Interviewer: The target is a bacterial ParE-like toxin domain-containing protein: MKHTASARFWDCLEKLPAEIRSLARRNFALLRVDPAHPSLQLKPLGAARVYSVRVGLHYRALGLRVDGGVHWFWIGSHAEYDKLVG

The starting minibinder is: QNENEKLFSPKNVRLYARVIIKAHGFKDEKALEKVLDKIEKFYEEVLKRGDEKLFEFASQALKKRFIEEDKLTKESVELVFQVMRLKVKKRLKQ

The two are predicted to dock like this:
């Protein structure tokens, strides 16, 4: 399964604390080898083709399921995530 | 077949379009609802006609309008229409 990231994702990531940026990179590496790893909680949002993955306790990333993989377009705090999906 | 209807419904398309557009920084909620109305109607029309060529042809003009007139980012528009295209293709293959 292919994982790519958009310019928007990288812009969002650069705004986050350094430790979260490092954890996100580690989680994307884990996604490539073990997408079912319990720490990731990779899942679709309801019936939509938008996927969510966990980055530590307080952050989430959003991606779009596309042919051959997932294209990640956003990362942010859990509070921001709730405003987007709520 | 309630699950299929839910997955391919115009309401489902509206839901993920909202998330994508908001994630790309669009803040005007009133303008967003108008954009989402247009997306939902376009998708509905394509499904009613059962015509993938209609989607490919008509989407070009609508994408351009969203970027130029409604000030959506090119990235958000391309992602929304990419997801829509995948749903249209899958629905019409049934």
């Amino acid at each position: 399964m292919k994982h790519t990231a958009s310019a928007r994702f990288w812009d969002c990531l650069e705004k986050l604390p350094a430790e979260i940026r490092s954890l996100a990179r580690r989680n994307f590496a884990l996604l490539r080898v073990d997408p079912a790893h319990p720490s990731l909680q990779l899942k679709p949002l309801g019936a939509a083709r938008v996927y969510s993955v966990r980055v530590g306790l307080h952050y989430r990333a959003l991606g779009l399921r596309v042919d051959g993989g997932v294209h990640w377009f956003w990362i942010g705090s859990h509070a921001e995530y709730d405003k987007l999906v709520g | 077949q309630n699950e299929n209807e839910k997955l391919f419904s115009p309401k489902n398309v509206r839901l993920y379009a909202r998330v994508i557009i908001k994630a790309h920084g669009f803040k005007d909620e009133k303008a967003l609802e108008k954009v989402l109305d247009k997306i939902e109607k376009f998708y509905e029309e394509v499904l009613k006609r059962g015509d993938e060529k209609l989607f490919e042809f008509a989407s070009q003009a609508l994408k351009k309008r969203f970027i130029e007139e409604d000030k959506l980012t090119k990235e958000s528009v391309e992602l929304v229409f990419q997801v829509m295209r995948l749903k249209v293709k899958k629905r019409l293959k049934q």

No binder here has been made or tested; all structures and outcomes are predictions.

The first mutant changes binder glutamate 75 to asparagine and leucine 86 to arginine, both in helix 4. Glu75 grazes target Ser6, Ala7 and Arg8, while Leu86 brushes target Arg49 and residues 65 to 67. Where does it stand against the starting parent?

Designer: Behind it in predicted binding. No reliable bound arrangement emerges, and this pair alone cannot show which replacement is responsible.

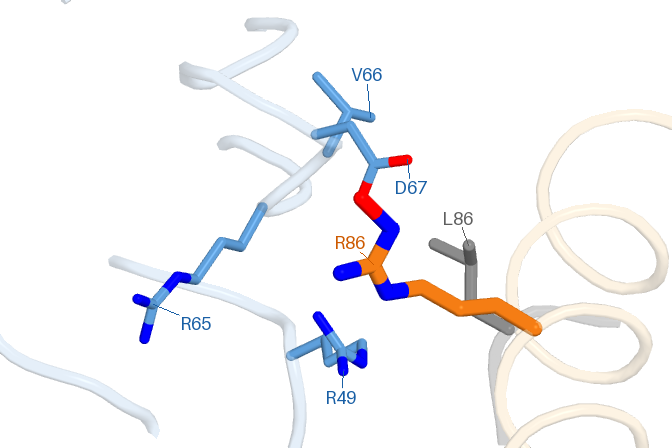
Leucine 86 to arginine near target Arg49, Arg65, Val66 and Asp67, with the old side chain gray, the new one orange and target residues blue. In every panel, a dashed line is a polar contact in that particular model; the text counts only contacts that most of the models share.

Interviewer: Binder Gly25, in a loop, lightly touches target Arg8. Is glycine 25 to aspartate tolerated?

Designer: Yes, and predicted affinity even improves, making this the parent. Asp25 forms a salt bridge with target Arg8. The charge pairing may help, or replacing flexible glycine may simply steady the loop.

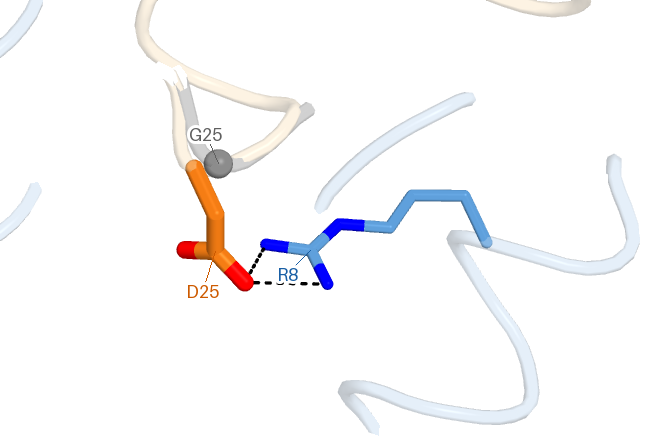
Glycine 25 to aspartate beside target Arg8.

Interviewer: In binder helix 1, Val19 rests against target Val85. Where does valine 19 to arginine land?

Designer: Far below the parent in the predictions, with no dependable placement. A long, charged side chain probably fits poorly on this hydrophobic patch.

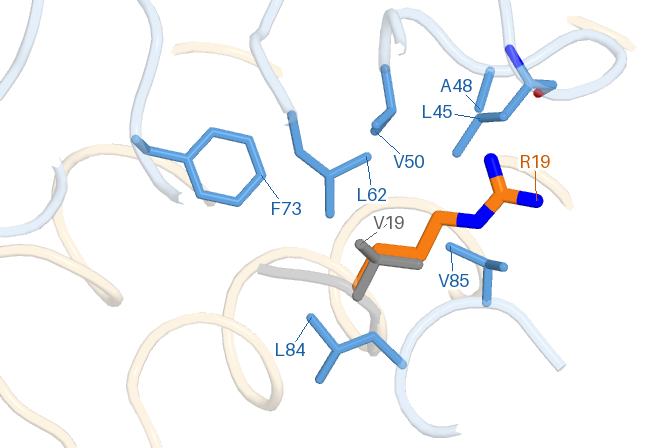
Valine 19 to arginine, overlaid on the parent's pose, near target Val50, Phe73 and Val85.

Interviewer: In binder helix 4, Gln82 skims target Val66, and Val83 sits against target Arg49 and Leu64. Which way does affinity move with glutamine 82 to valine plus valine 83 to glutamine?

Designer: Sharply downward, by prediction. The binding geometry is uncertain. Putting a polar amide against target Leu64 could be costly, but neither replacement is examined alone.

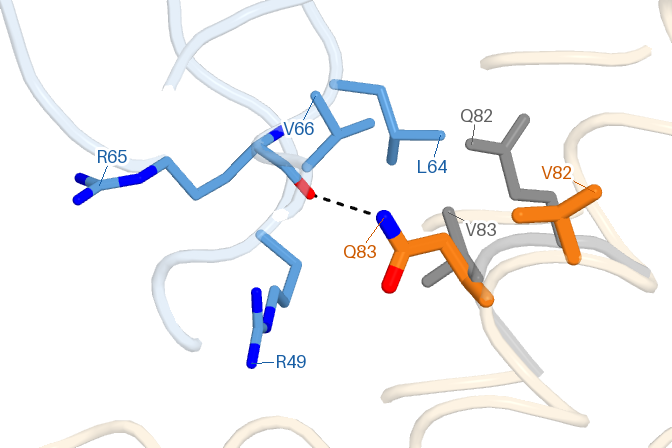
Glutamine 82 to valine and valine 83 to glutamine near target Arg49, Leu64 and Val66.

Interviewer: Binder Leu79, also in helix 4, contacts target Leu64 and Phe73. Where does leucine 79 to threonine stand?

Designer: Far behind the parent in modelled binding, and without a convincing fit. Threonine is shorter and more polar, so it probably cannot cover those hydrophobic side chains.

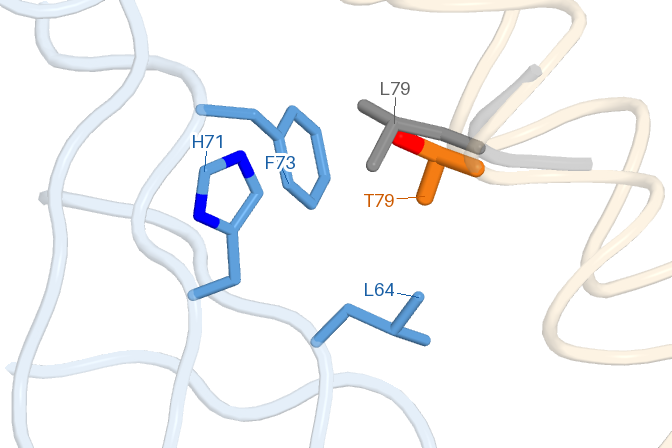
Leucine 79 to threonine near target Leu64, His71 and Phe73.

Interviewer: Back at the binder's contact with target Arg49 and Leu64, is valine 83 to asparagine tolerated by itself?

Designer: No, predicted affinity falls steeply. The new contacts are unclear, but both mutants at this position are consistent with a need for nonpolar packing.

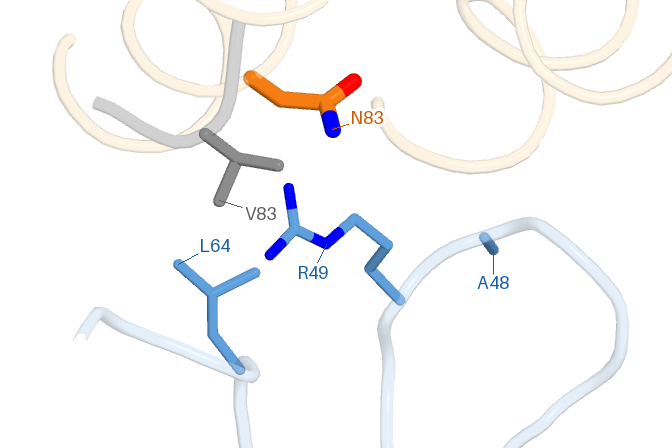
Valine 83 to asparagine near target Ala48, Arg49 and Leu64.

Interviewer: Where does binder valine 19 to glutamate land, at the contact with target Val85?

Designer: Far below the parent, as computed, with no settled bound structure. Both charges fare badly here, suggesting that the cost lies in burying a charged group where compact valine fits.

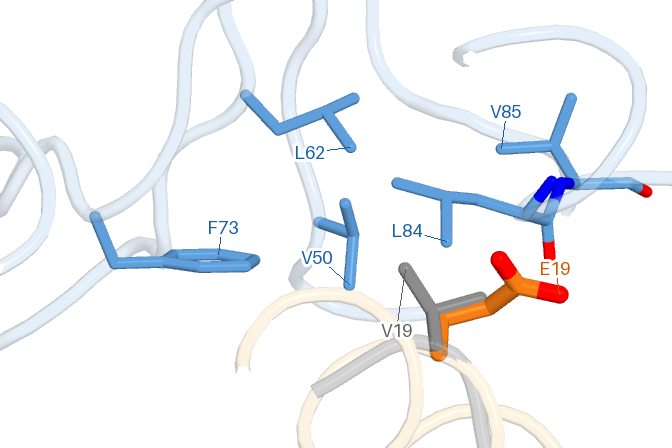
Valine 19 to glutamate, overlaid on the parent's pose, near target Val50, Phe73 and Val85.

Interviewer: In this parent, Glu75 hydrogen-bonds to target Ser6. Which way does glutamate 75 to arginine shift affinity?

Designer: Downward; a large drop is expected. The mutant cannot be placed reliably. Arginine likely forfeits the hydrogen bond that glutamate accepts, and it may repel nearby target Arg8.

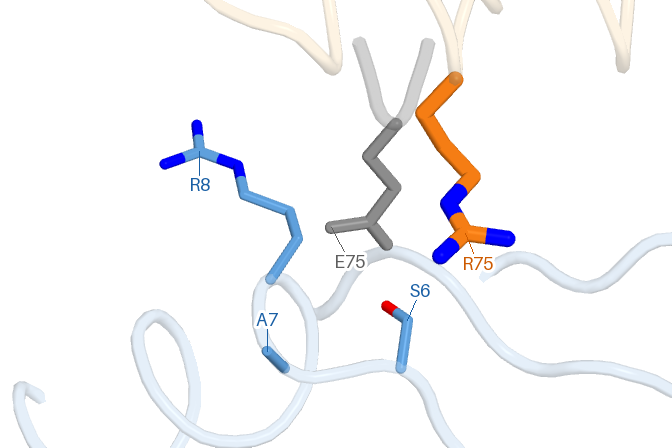
Glutamate 75 to arginine near target Ser6, Ala7 and Arg8.

Interviewer: At that same contact with target Ser6, where does glutamate 75 to asparagine stand alone?

Designer: Behind the parent in predicted binding. Binder Asn75 makes no lasting target contact, although binder Tyr16 now leans on target Val50. Shorter, neutral asparagine probably lacks glutamate's reach but avoids arginine's repulsion, which would explain the smaller loss.

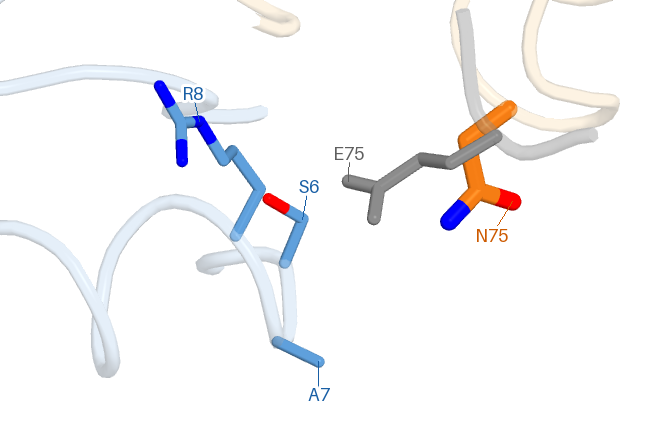
Glutamate 75 to asparagine near target Ser6, Ala7 and Arg8.

Interviewer: Is binder leucine 79 to lysine tolerated, where leucine meets target Leu64 and Phe73?

Designer: No, much of the predicted affinity is lost, and no trustworthy pose remains. Lysine has length but ends in a charge. Taken with threonine, it suggests that this position needs hydrophobic bulk.

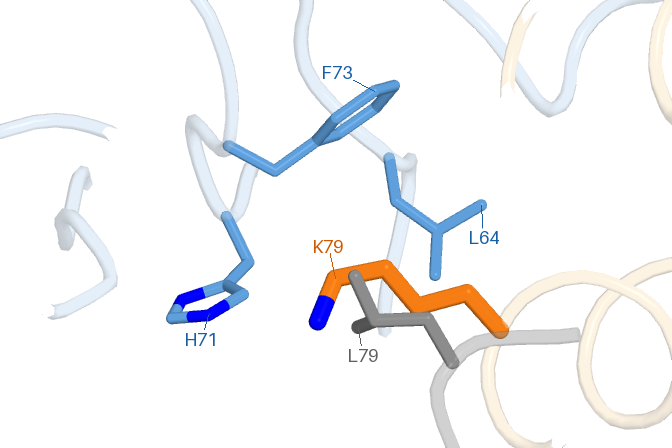
Leucine 79 to lysine near target Leu64, His71 and Phe73.

Interviewer: His24 ends binder helix 1, lying against target Arg8 and Phe73. Where does histidine 24 to isoleucine land?

Designer: Far below the parent in computed binding, with its placement unresolved. A flat ring may fit against the target's guanidinium and aromatic groups in a way that branched isoleucine cannot.

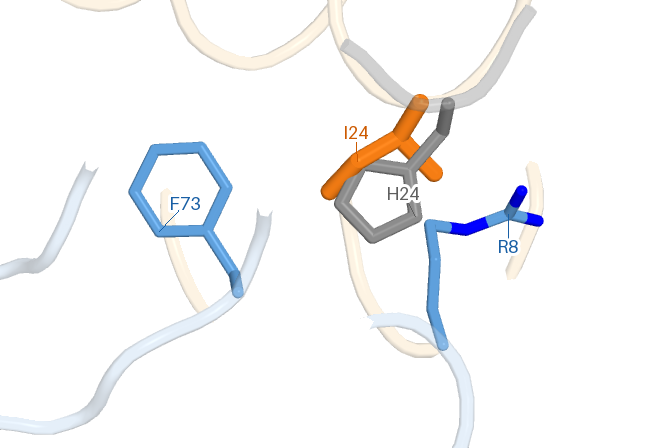
Histidine 24 to isoleucine beside target Arg8 and Phe73.

Interviewer: Tyr16, in binder helix 1, only grazes target Ala48 and Val50. Which way does tyrosine 16 to alanine move affinity?

Designer: Strongly upward in the predictions, so this becomes the parent. Ala16 just brushes target Val50. Packing against target Leu64 passes from binder Leu79 to Gln82, and binder Lys90 no longer sits near the like charge of target Arg49. Removing the bulky ring may let the helices settle more comfortably.

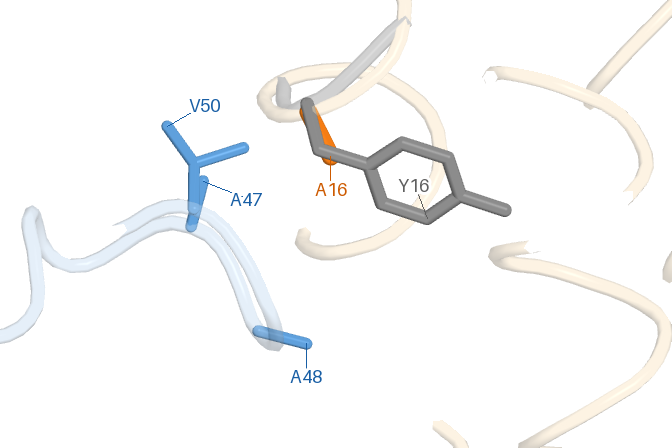
Tyrosine 16 to alanine near target Ala47, Ala48 and Val50.

Interviewer: Take the binder's own arginine 49 to glutamine, in helix 2, with lysine 90 to glutamate, in helix 4. Neither old residue consistently touches the target. Where does this mutant stand?

Designer: About level in predicted binding, so the parent stays. Binder Gln49 makes no stable contact, while Glu90 forms a salt bridge with target Arg49. Competition from water may leave that pairing with little net value.

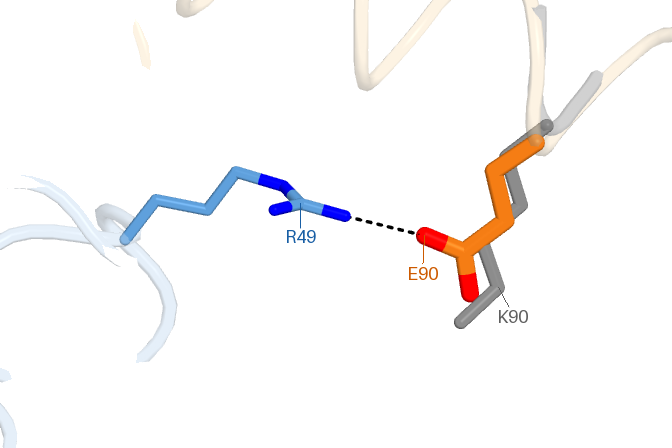
Lysine 90 to glutamate beside target Arg49.

Interviewer: Returning to the binder ring against target Arg8 and Phe73, is histidine 24 to proline tolerated?

Designer: No, modelled affinity drops. Pro24 keeps the contact with target Arg8 but loses Phe73. Target Arg8 also trades its bonds to binder Ala23's backbone and Asp25 for bonds to binder Thr73, Glu75 and Ser76. These apparently do not make up for histidine's fit, and proline may distort the helix end.

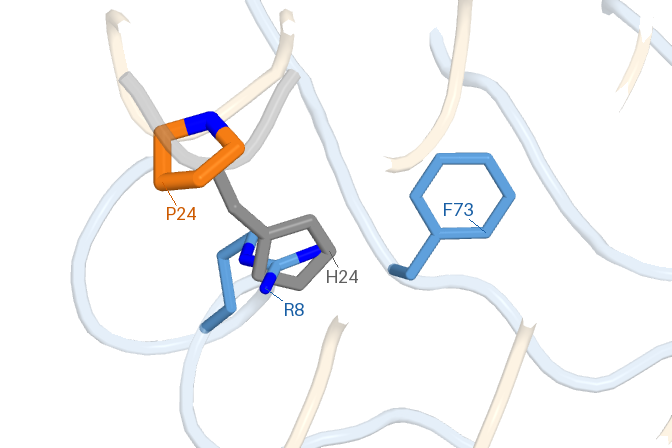
Histidine 24 to proline beside target Arg8 and Phe73.

Interviewer: Binder Leu15, in helix 1, has no persistent target contact, and Lys87, in helix 4, skims target Arg49. Where does leucine 15 to alanine with lysine 87 to glutamate land?

Designer: Above the parent in predicted binding, and both carry forward. Ala15 nestles against target Ala47, and Glu87 forms a salt bridge with target Arg49. Binder Phe8 now meets target Ala48 and Arg49, while binder Asn12 hydrogen-bonds to the backbone of target Gly46. Closer approach to this target loop and complementary charge may both contribute, but their shares cannot be separated.

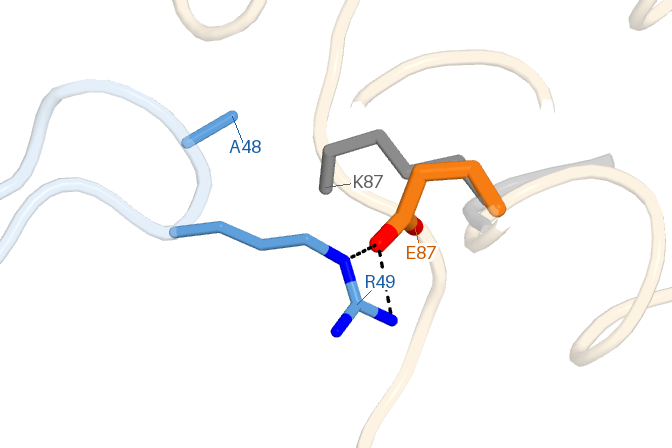
Lysine 87 to glutamate near target Ala48 and Arg49.

Interviewer: In the binder's loops, Glu3 has no regular target partner, while Asp25 pairs with target Arg8. Which way does glutamate 3 to methionine plus aspartate 25 to alanine shift affinity?

Designer: Neither way; predicted affinity is about unchanged, and the parent stays. Met3 finds no steady partner, and Ala25 only brushes target Arg8. The salt bridge seems dispensable here, so the earlier gain may owe more to replacing glycine, though the paired replacement leaves doubt.

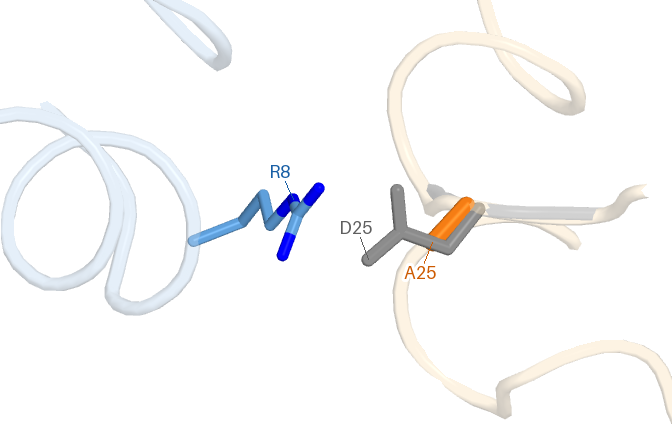
Aspartate 25 to alanine beside target Arg8.

Interviewer: Which design ranks best overall?

Designer: The one combining glycine 25 to aspartate, tyrosine 16 to alanine, leucine 15 to alanine and lysine 87 to glutamate. It is predicted to bind far better than the start, with a confidently modelled interface.

Its sequence is: QNENEKLFSPKNVRAAARVIIKAHDFKDEKALEKVLDKIEKFYEEVLKRGDEKLFEFASQALKKRFIEEDKLTKESVELVFQVMRLEVKKRLKQ

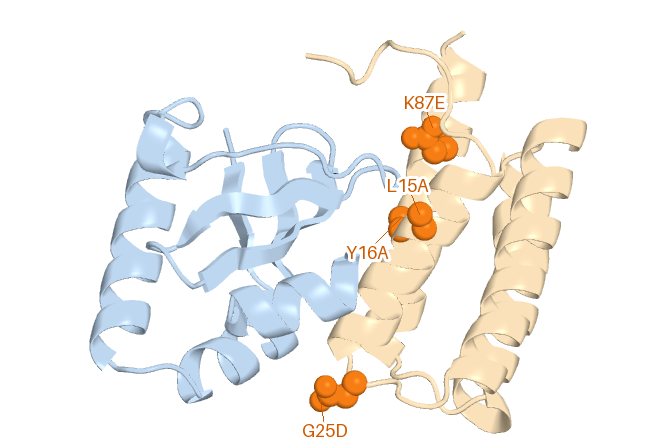
The whole final complex, with the target pale blue, the binder pale orange and side chains that differ from the start as orange spheres.

Interviewer: What does this target want from a binder?

Designer: The predictions favor a hydrophobic center on helices 1 and 4, with binder Val19 against target Val85, Leu79 against target Phe73, and Val83 against target Leu64. Beside it, they favor histidine at binder position 24, meeting target Arg8 and Phe73, and glutamate at 75, reaching target Ser6.

Facing the target loop from Gly46 to Arg49, they prefer small alanine at binder position 16, and alanine at 15 together with glutamate at 87. Position 25 does better with aspartate than glycine, though alanine appears to serve too.

They argue against charge at binder position 19, polar or charged side chains at 79, polar amides at 83, isoleucine or proline at 24, and asparagine or especially arginine at 75. An added salt bridge alone does not guarantee better predicted binding.